# Side-chain chemistry at a nanobody interface with an NfeD-like domain

A binding site built from β-strands and short loops poses a mixed chemical problem. Nonpolar side chains need covering, while charged groups and exposed backbone need partners to replace the water they lose. The site considered here belongs to an NfeD-like C-terminal domain-containing protein from Oscillatoriales, and the binder is a nanobody.

Target sequence: MKEEVKLFSTPIVAIVEVAIAPSHSGRVKCMGTYWPARLYHNDCNLTLEPNQKVQVVGIANITLLVVR

Starting nanobody: DVQLVESGGGLVQAGGSLRLSCAASGFIFRSDTMYWGRQAPGKGREWVSGIMIGVGVTAYASSVKGRFTISRDNAKNTLYLQMNNLKPEDTALYYCVKEEIISDEETGFGTPIEYWGQGTQVTVSS

Here is the predicted structure of the unmutated complex.
């Protein structure tokens, strides 16, 4: 299936709820509710831990794309 | 200080429409996230719709998708919720919320802070 990505000109802040790693998506709290989220960059050593502030730089379907 | 004041609620018959307003002060609409929530009698709070102010990305709870539209007027610092085809189950106190995240620069952890309005009552009769 094709995945369409919308990138944001201004990042939005969110908080990690379930850890996010290159190998699997996690979850963030954003806009008052929870979203599936995955890393935007393919950094094989990065894991975003619960309670970390992250930047939401885009969206693909319902999945938020995040960076540190 | 951040203040949020909702208005536009009222009594309406099923199938009707209302537009809610949330007048915001103490900050300028820029890269904020805001949302509408509601609380029906005897029930917990329910998230209704949210918006990423700066980029205009919107989202809706499945129960309201296709009937409600969230929007904003940045010049008036006002958030809106257009509610169409109202149903008795939409009866609730509706409130707007601004999220702010305060971060610890050393740990990278964030702490959410939410600013709440007092709410405006919407009552949908059958």
């Amino acid at each position: 299936m094709k995945e369409e990505v919308k990138l944001f000109s201004t990042p939005i802040v969110a908080i990690v709820e379930v850890a996010i790693a290159p190998s699997h998506s996690g979850r963030v709290k954003c806009m008052g509710t929870y979203w599936p989220a995955r890393l935007y960059h393919n950094d094989c050593n990065l894991t975003l831990e619960p309670n970390q502030k992250v930047q939401v730089v885009g969206i693909a379907n319902i999945t938020l794309l995040v960076v540190r | 200080d951040v203040q949020l004041v909702e208005s536009g609620g009222g009594l309406v018959q099923a199938g009707g429409s209302l537009r809610l307003s949330c007048a915001a002060s103490g900050f300028i609409f820029r890269s904020d996230t805001m949302y509408w929530g509601r609380q029906a009698p005897g029930k917990g709070r329910e998230w209704v719709s949210g918006i990423m102010i700066g980029v205009g990305v919107t989202a809706y709870a499945s129960s309201v998708k296709g009937r409600f539209t969230i929007s904003r007027d940045n010049a008036k610092n006002t958030l809106y919720l257009q509610m169409n085809n109202l149903k008795p189950e939409d009866t609730a106190l509706y409130y707007c919320v601004k999220e702010e995240i305060i971060s610890d620069e050393e740990t990278g952890f964030g702490t959410p802070i939410e600013y709440w309005g007092q709410g405006t009552q919407v009552t949908v009769s059958s």

Numbering runs sequentially along each chain and follows no antibody scheme. All structures and outcomes are computed predictions, so real binding may differ. Each variant is made from, and compared with, the current lead, initially the starting nanobody. Mutations are always in the binder.

## 1. Position 55

Changing V to M at position 55 is predicted to weaken binding greatly. In CDR2 of the current lead, V55 rests against the target's F8, whereas the variant cannot be placed reliably on the target. A compact, branched side chain may suit this aromatic ring better than a long, flexible one.

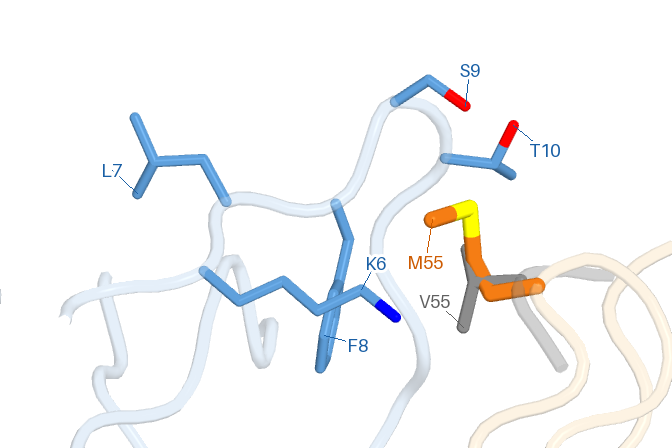
V to M at position 55 near target F8, with the old side chain in gray, the new one in orange and target residues in blue. These views use one predicted model apiece and draw its polar contacts as dashes; the discussion ignores those that don't recur across predictions.

## 2. Positions 109 and 114

With F to G at position 109 and E to F at position 114, predicted affinity is lower. Both lie in CDR3. Glycine gives up most of the ring's contact with target N51 and Q52, and F114 cannot replace the salt bridge to target K29. The binder's E99 also loses its hydrogen bonds to the backbone of target M31 and G32. Either mutation could be responsible.

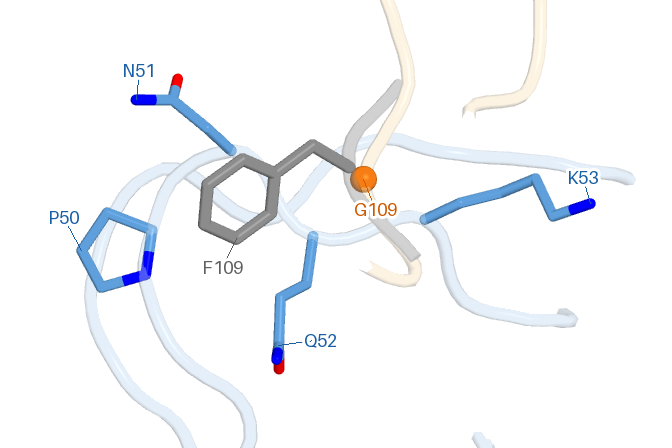
F to G at position 109 beside target N51, Q52 and K53.

## 3. Positions 59 and 114

The pairing of A to I at position 59 with E to R at position 114 is computed to be highly unfavorable, and no credible binding geometry emerges. Isoleucine may crowd target W35, against which the small CDR2 alanine sits. Arginine, meanwhile, would face target K29 with a like charge.

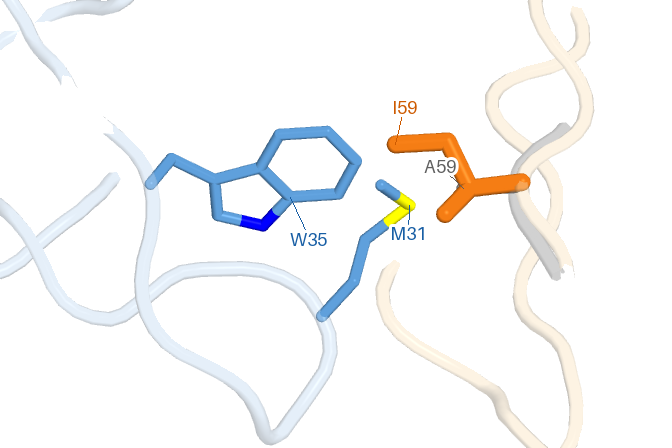
A to I at position 59, laid onto the earlier design's pose, near target M31 and W35.

## 4. Positions 109 and 110

Predicted affinity is lower for F to W at position 109 combined with G to S at position 110. The larger ring only grazes target N51. S110 keeps the backbone hydrogen bond to N51 and adds contact with target I15 and K53, and binder P112 also reaches I15. However, binder G108 loses its backbone hydrogen bond to K53, and S103 no longer lies against that lysine. The added bulk appears to shift CDR3 along the target strand.

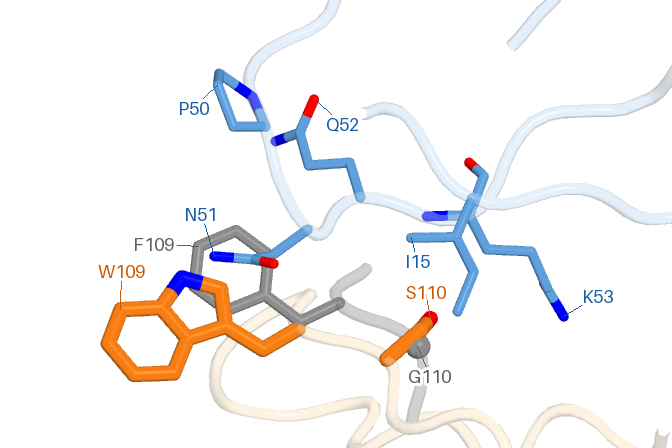
F to W at position 109 and G to S at position 110 near target I15, N51 and K53.

## 5. Positions 33 and 35

Together, T to W at position 33 and Y to M at position 35 are predicted to weaken binding severely, leaving the binder's placement uncertain. Both original residues, in CDR1, touch target M31, and the tyrosine also covers target G32. Tryptophan may be too large for this loop, or methionine a poor substitute for a flat ring.

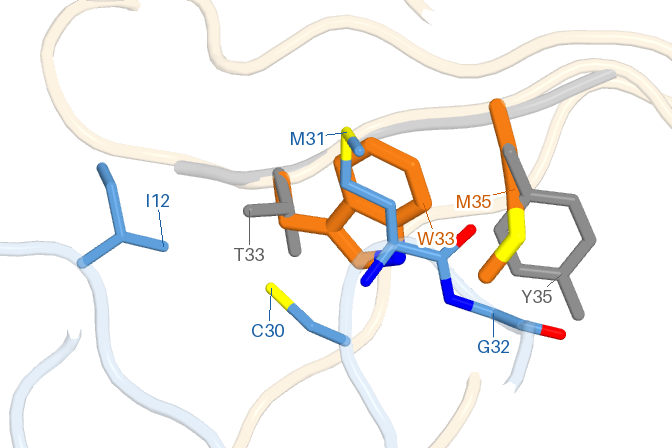
T to W at position 33 and Y to M at position 35, laid onto the earlier design's pose, near target M31 and G32.

## 6. Positions 101 and 109

A variant with I to V at position 101 and F to Y at position 109 has higher predicted affinity and becomes the current lead. In CDR3, V101 retains contact with target V13, I15 and K53, giving up only A14. Y109 still lies against target N51 and Q52, polar neighbors that may suit its hydroxyl. The backbone of binder V55 also gains a hydrogen bond to target K6. These modest differences do not reveal which mutation helps.

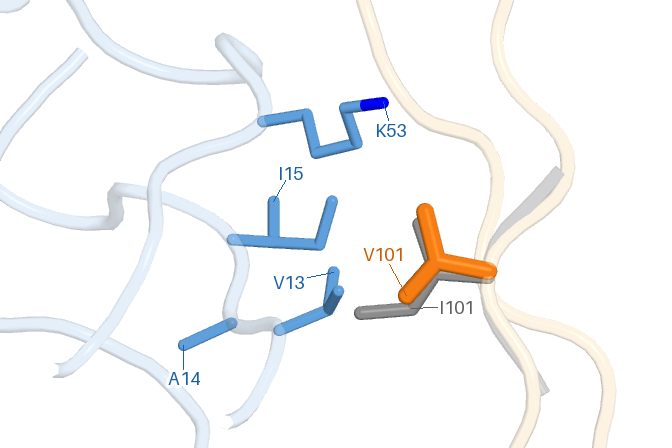
I to V at position 101 beside target V13, A14, I15 and K53.

## 7. Positions 52 and 110

Introducing M to I at position 52 and G to V at position 110 is computed to be very unfavorable, with no dependable arrangement of the complex. In CDR2, M52 reaches among target F8, I12, M31 and L64, a cluster that a shorter, branched residue may fill poorly. Valine could also strain the backbone where G110 hydrogen-bonds to target N51.

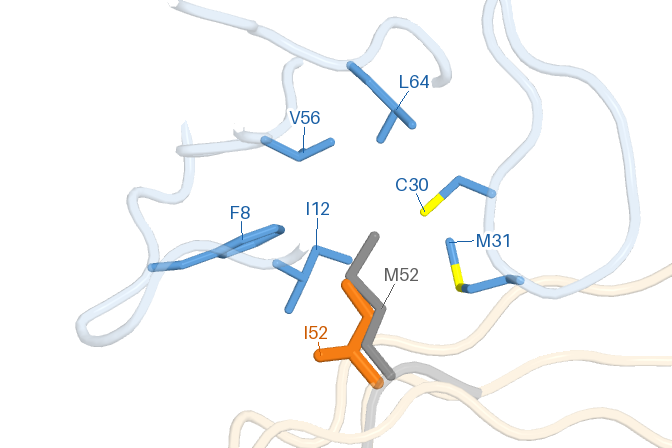
M to I at position 52 among target F8, I12, M31 and L64.

## 8. Position 57

Predicted affinity is essentially unchanged by V to I at position 57, so the mutation is not kept. This CDR2 residue still touches target F8 and now reaches target I59, but binder V55 loses its hydrogen bond to target K6. The gain and loss may cancel.

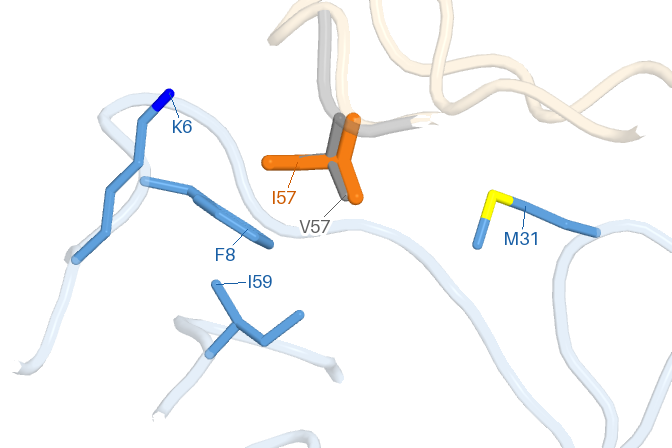
V to I at position 57 near target K6, F8 and I59.

## 9. Positions 50 and 101

For G to Y at position 50 with V to I at position 101, predicted affinity is far lower, and the variant has no well-defined position on the target. The starting design accommodates I101, so suspicion falls on the tyrosine. G50, in CDR2, just brushes target M31, and there may be no room for a ring there.

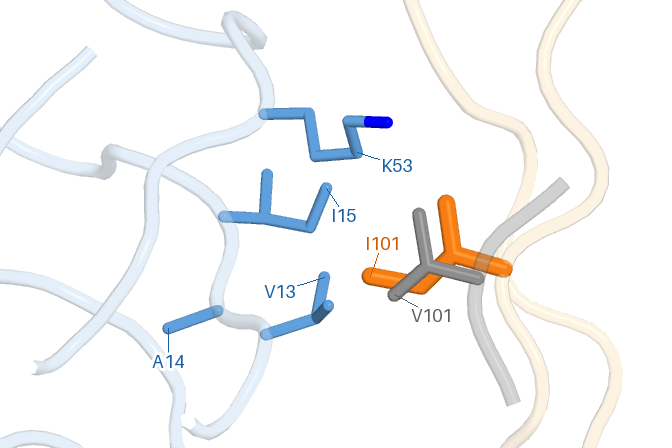
V to I at position 101, laid onto the earlier design's pose, near target V13, I15 and K53.

## 10. Position 57

Replacing V with F at position 57 is predicted to strengthen binding, and this variant becomes the current lead. Where valine touches only target F8, the ring spans target F8, M31, W35 and I59. Covering this broad nonpolar patch apparently outweighs two losses: the contact of binder M52 with target L64, and the hydrogen bond from binder V55 to target K6.

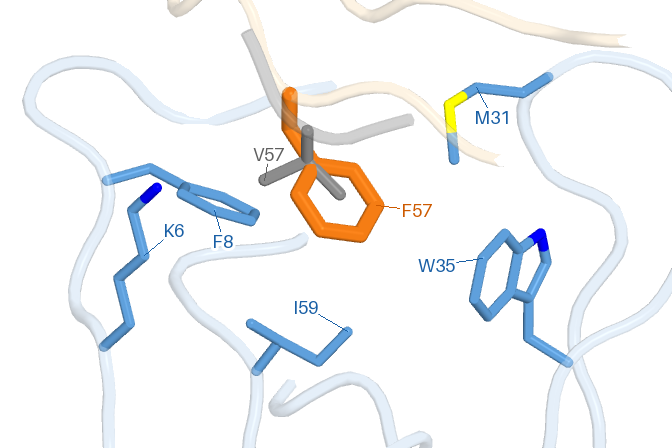
V to F at position 57 among target F8, M31, W35 and I59.

## 11. Positions 51 and 114

The combination of I to T at position 51 and E to D at position 114 is computed to be unfavorable. Aspartate keeps the charge but makes no stable contact, probably being too short to reach target K29. Position 51, in CDR2, only skims target M31 before and after, although threonine could affect the binder's own packing.

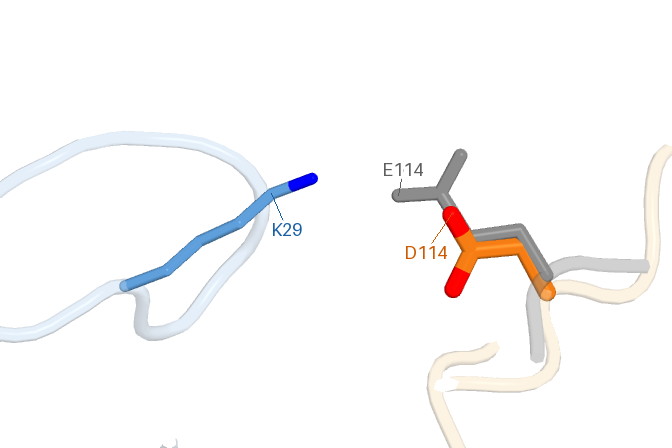
E to D at position 114 near target K29.

## 12. Position 99

Changing E to W at position 99 makes predicted affinity much lower, and no convincing complex forms. This CDR3 glutamate lies against target M31 and hydrogen-bonds to the backbone of M31 and G32. Tryptophan cannot accept those bonds and probably crowds the loop.

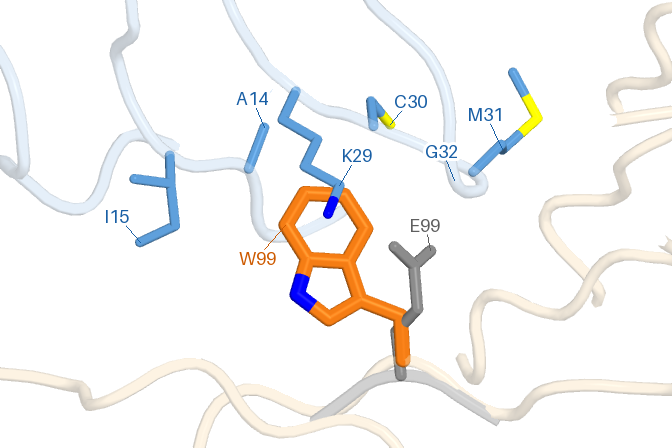
E to W at position 99, laid onto the earlier design's pose, near target M31 and G32.

## 13. Positions 101 and 110

Binding is predicted to weaken sharply with V to A at position 101 and G to K at position 110. Alanine keeps contact with target V13 but loses I15 and K53. K110 lacks the backbone hydrogen bond to target N51, and binder S103 comes away from K53. A new contact between binder P112 and target I15 does not compensate. The two mutations seem jointly to loosen CDR3.

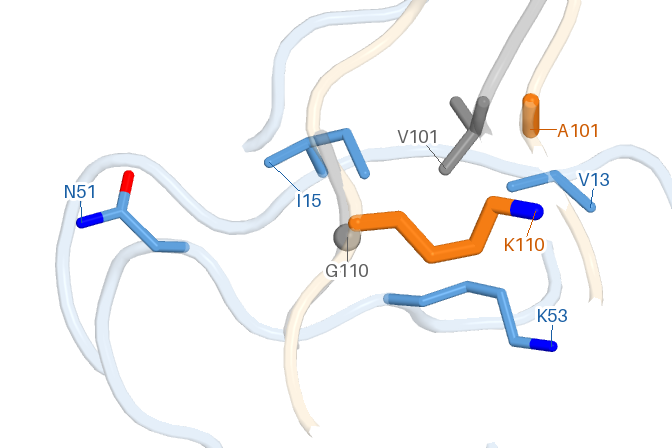
V to A at position 101 and G to K at position 110 near target V13, I15, N51 and K53.

## 14. Position 101

On its own, V to I at position 101 is computed to be roughly neutral, and valine stays. Isoleucine keeps target V13 and I15 while exchanging K53 for A14. This suggests that Y109 accounts for the gain in variant 6 and Y50 for the loss in variant 9, although both carry a different residue at position 57 from this variant.

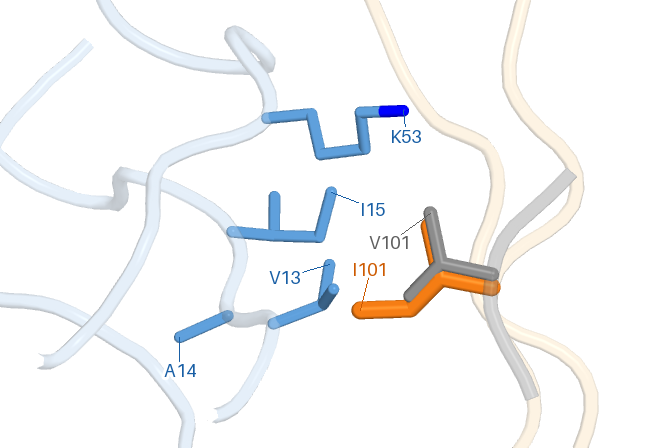
V to I at position 101 beside target V13, A14, I15 and K53.

## 15. Positions 51 and 103

Predicted affinity is lower with I to T at position 51 and S to D at position 103. In CDR3, aspartate turns the hydrogen bond to target K53 into a salt bridge, while T51 remains at the fringe of target M31. The contacts do not explain the decline. T51 also occurs in variant 11 and may carry a cost of its own.

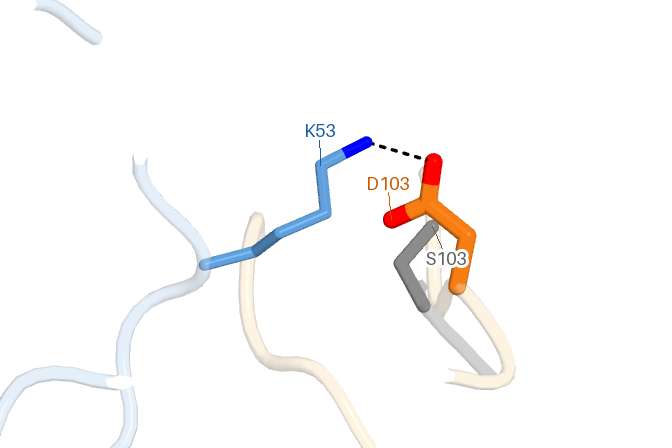
S to D at position 103 beside target K53.

## 16. Position 114

The single mutation E to L at position 114 is computed to be strongly unfavorable. Leucine forfeits the salt bridge to target K29 and finds no lasting contact in its place. With no other change present, this is the clearest indication that the charge pair matters.

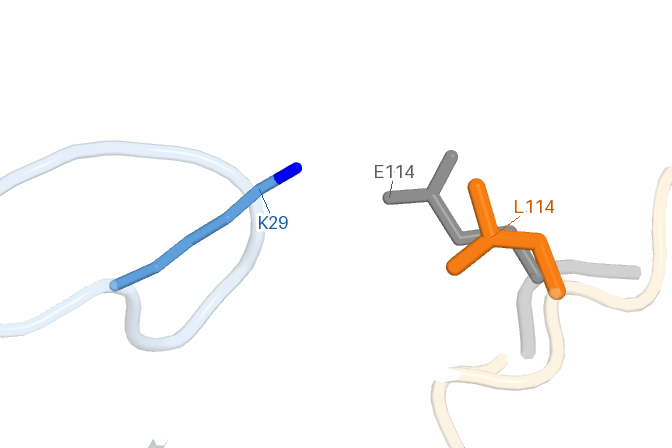
E to L at position 114 near target K29.

## 17. Positions 31 and 57

Making S to M at position 31 alongside F to L at position 57 is predicted to weaken binding substantially. In CDR1, serine lightly touches target P11 and I12, whereas methionine settles against target T10. L57 keeps only target I59, losing F8, M31 and W35. That lost coverage is a plausible cause, but the methionine may contribute.

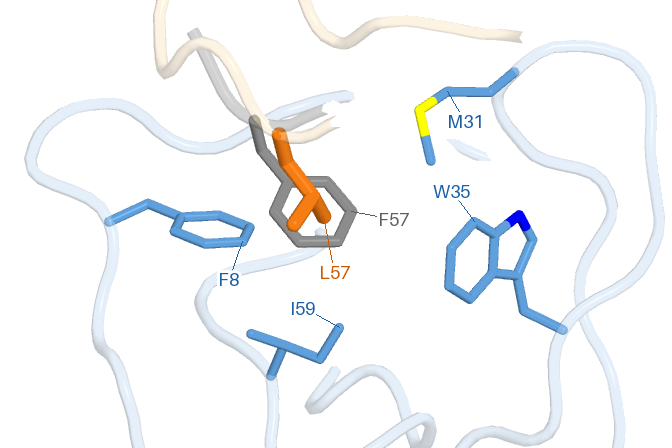
F to L at position 57 near target F8, M31, W35 and I59.

## The resulting design

The best design overall is variant 10, which carries V to F at position 57, I to V at position 101 and F to Y at position 109. Its predicted affinity is far higher than that of the starting nanobody, and its interface is modelled with moderate confidence.

Final sequence: DVQLVESGGGLVQAGGSLRLSCAASGFIFRSDTMYWGRQAPGKGREWVSGIMIGVGFTAYASSVKGRFTISRDNAKNTLYLQMNNLKPEDTALYYCVKEEVISDEETGYGTPIEYWGQGTQVTVSS

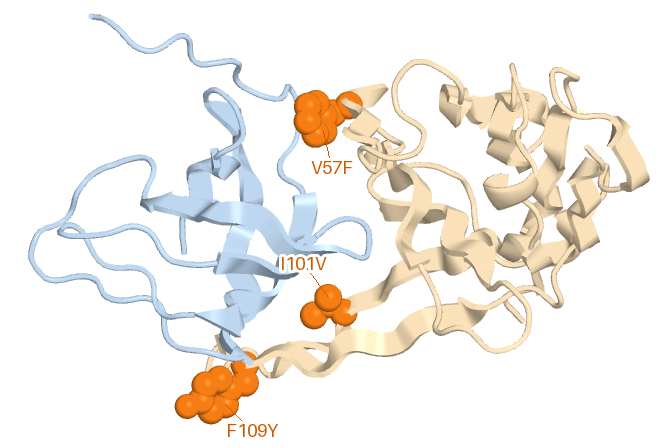
The whole final complex, with the target in pale blue, the binder in pale orange and side chains that differ from the start as orange spheres.

## What this target asks of a binder

On the nonpolar patch around target F8, M31, W35 and I59, the predictions favor phenylalanine at binder position 57, flanked by M52, a compact V55 and a small A59. Around the target's M31 and G32 loop, they favor keeping binder T33, Y35 and G50, with E99 and framework W47 hydrogen-bonding to its backbone.

In CDR3, they favor valine or isoleucine at position 101 against target V13 and I15, tyrosine at 109 against target N51 and Q52, and glutamate at 114 for target K29. Binder S103, G108 and G110 supply hydrogen bonds to target K53 and N51.

The changes most clearly disfavored are methionine at position 55, tryptophan at 99 and leucine at 114. Every other replacement of E114, and every replacement of G50, I51 or G110, also accompanies lower predicted affinity, though these occur only in paired mutations. In these predictions, added bulk is best placed on the nonpolar patch and avoided where the binder meets the target's backbone.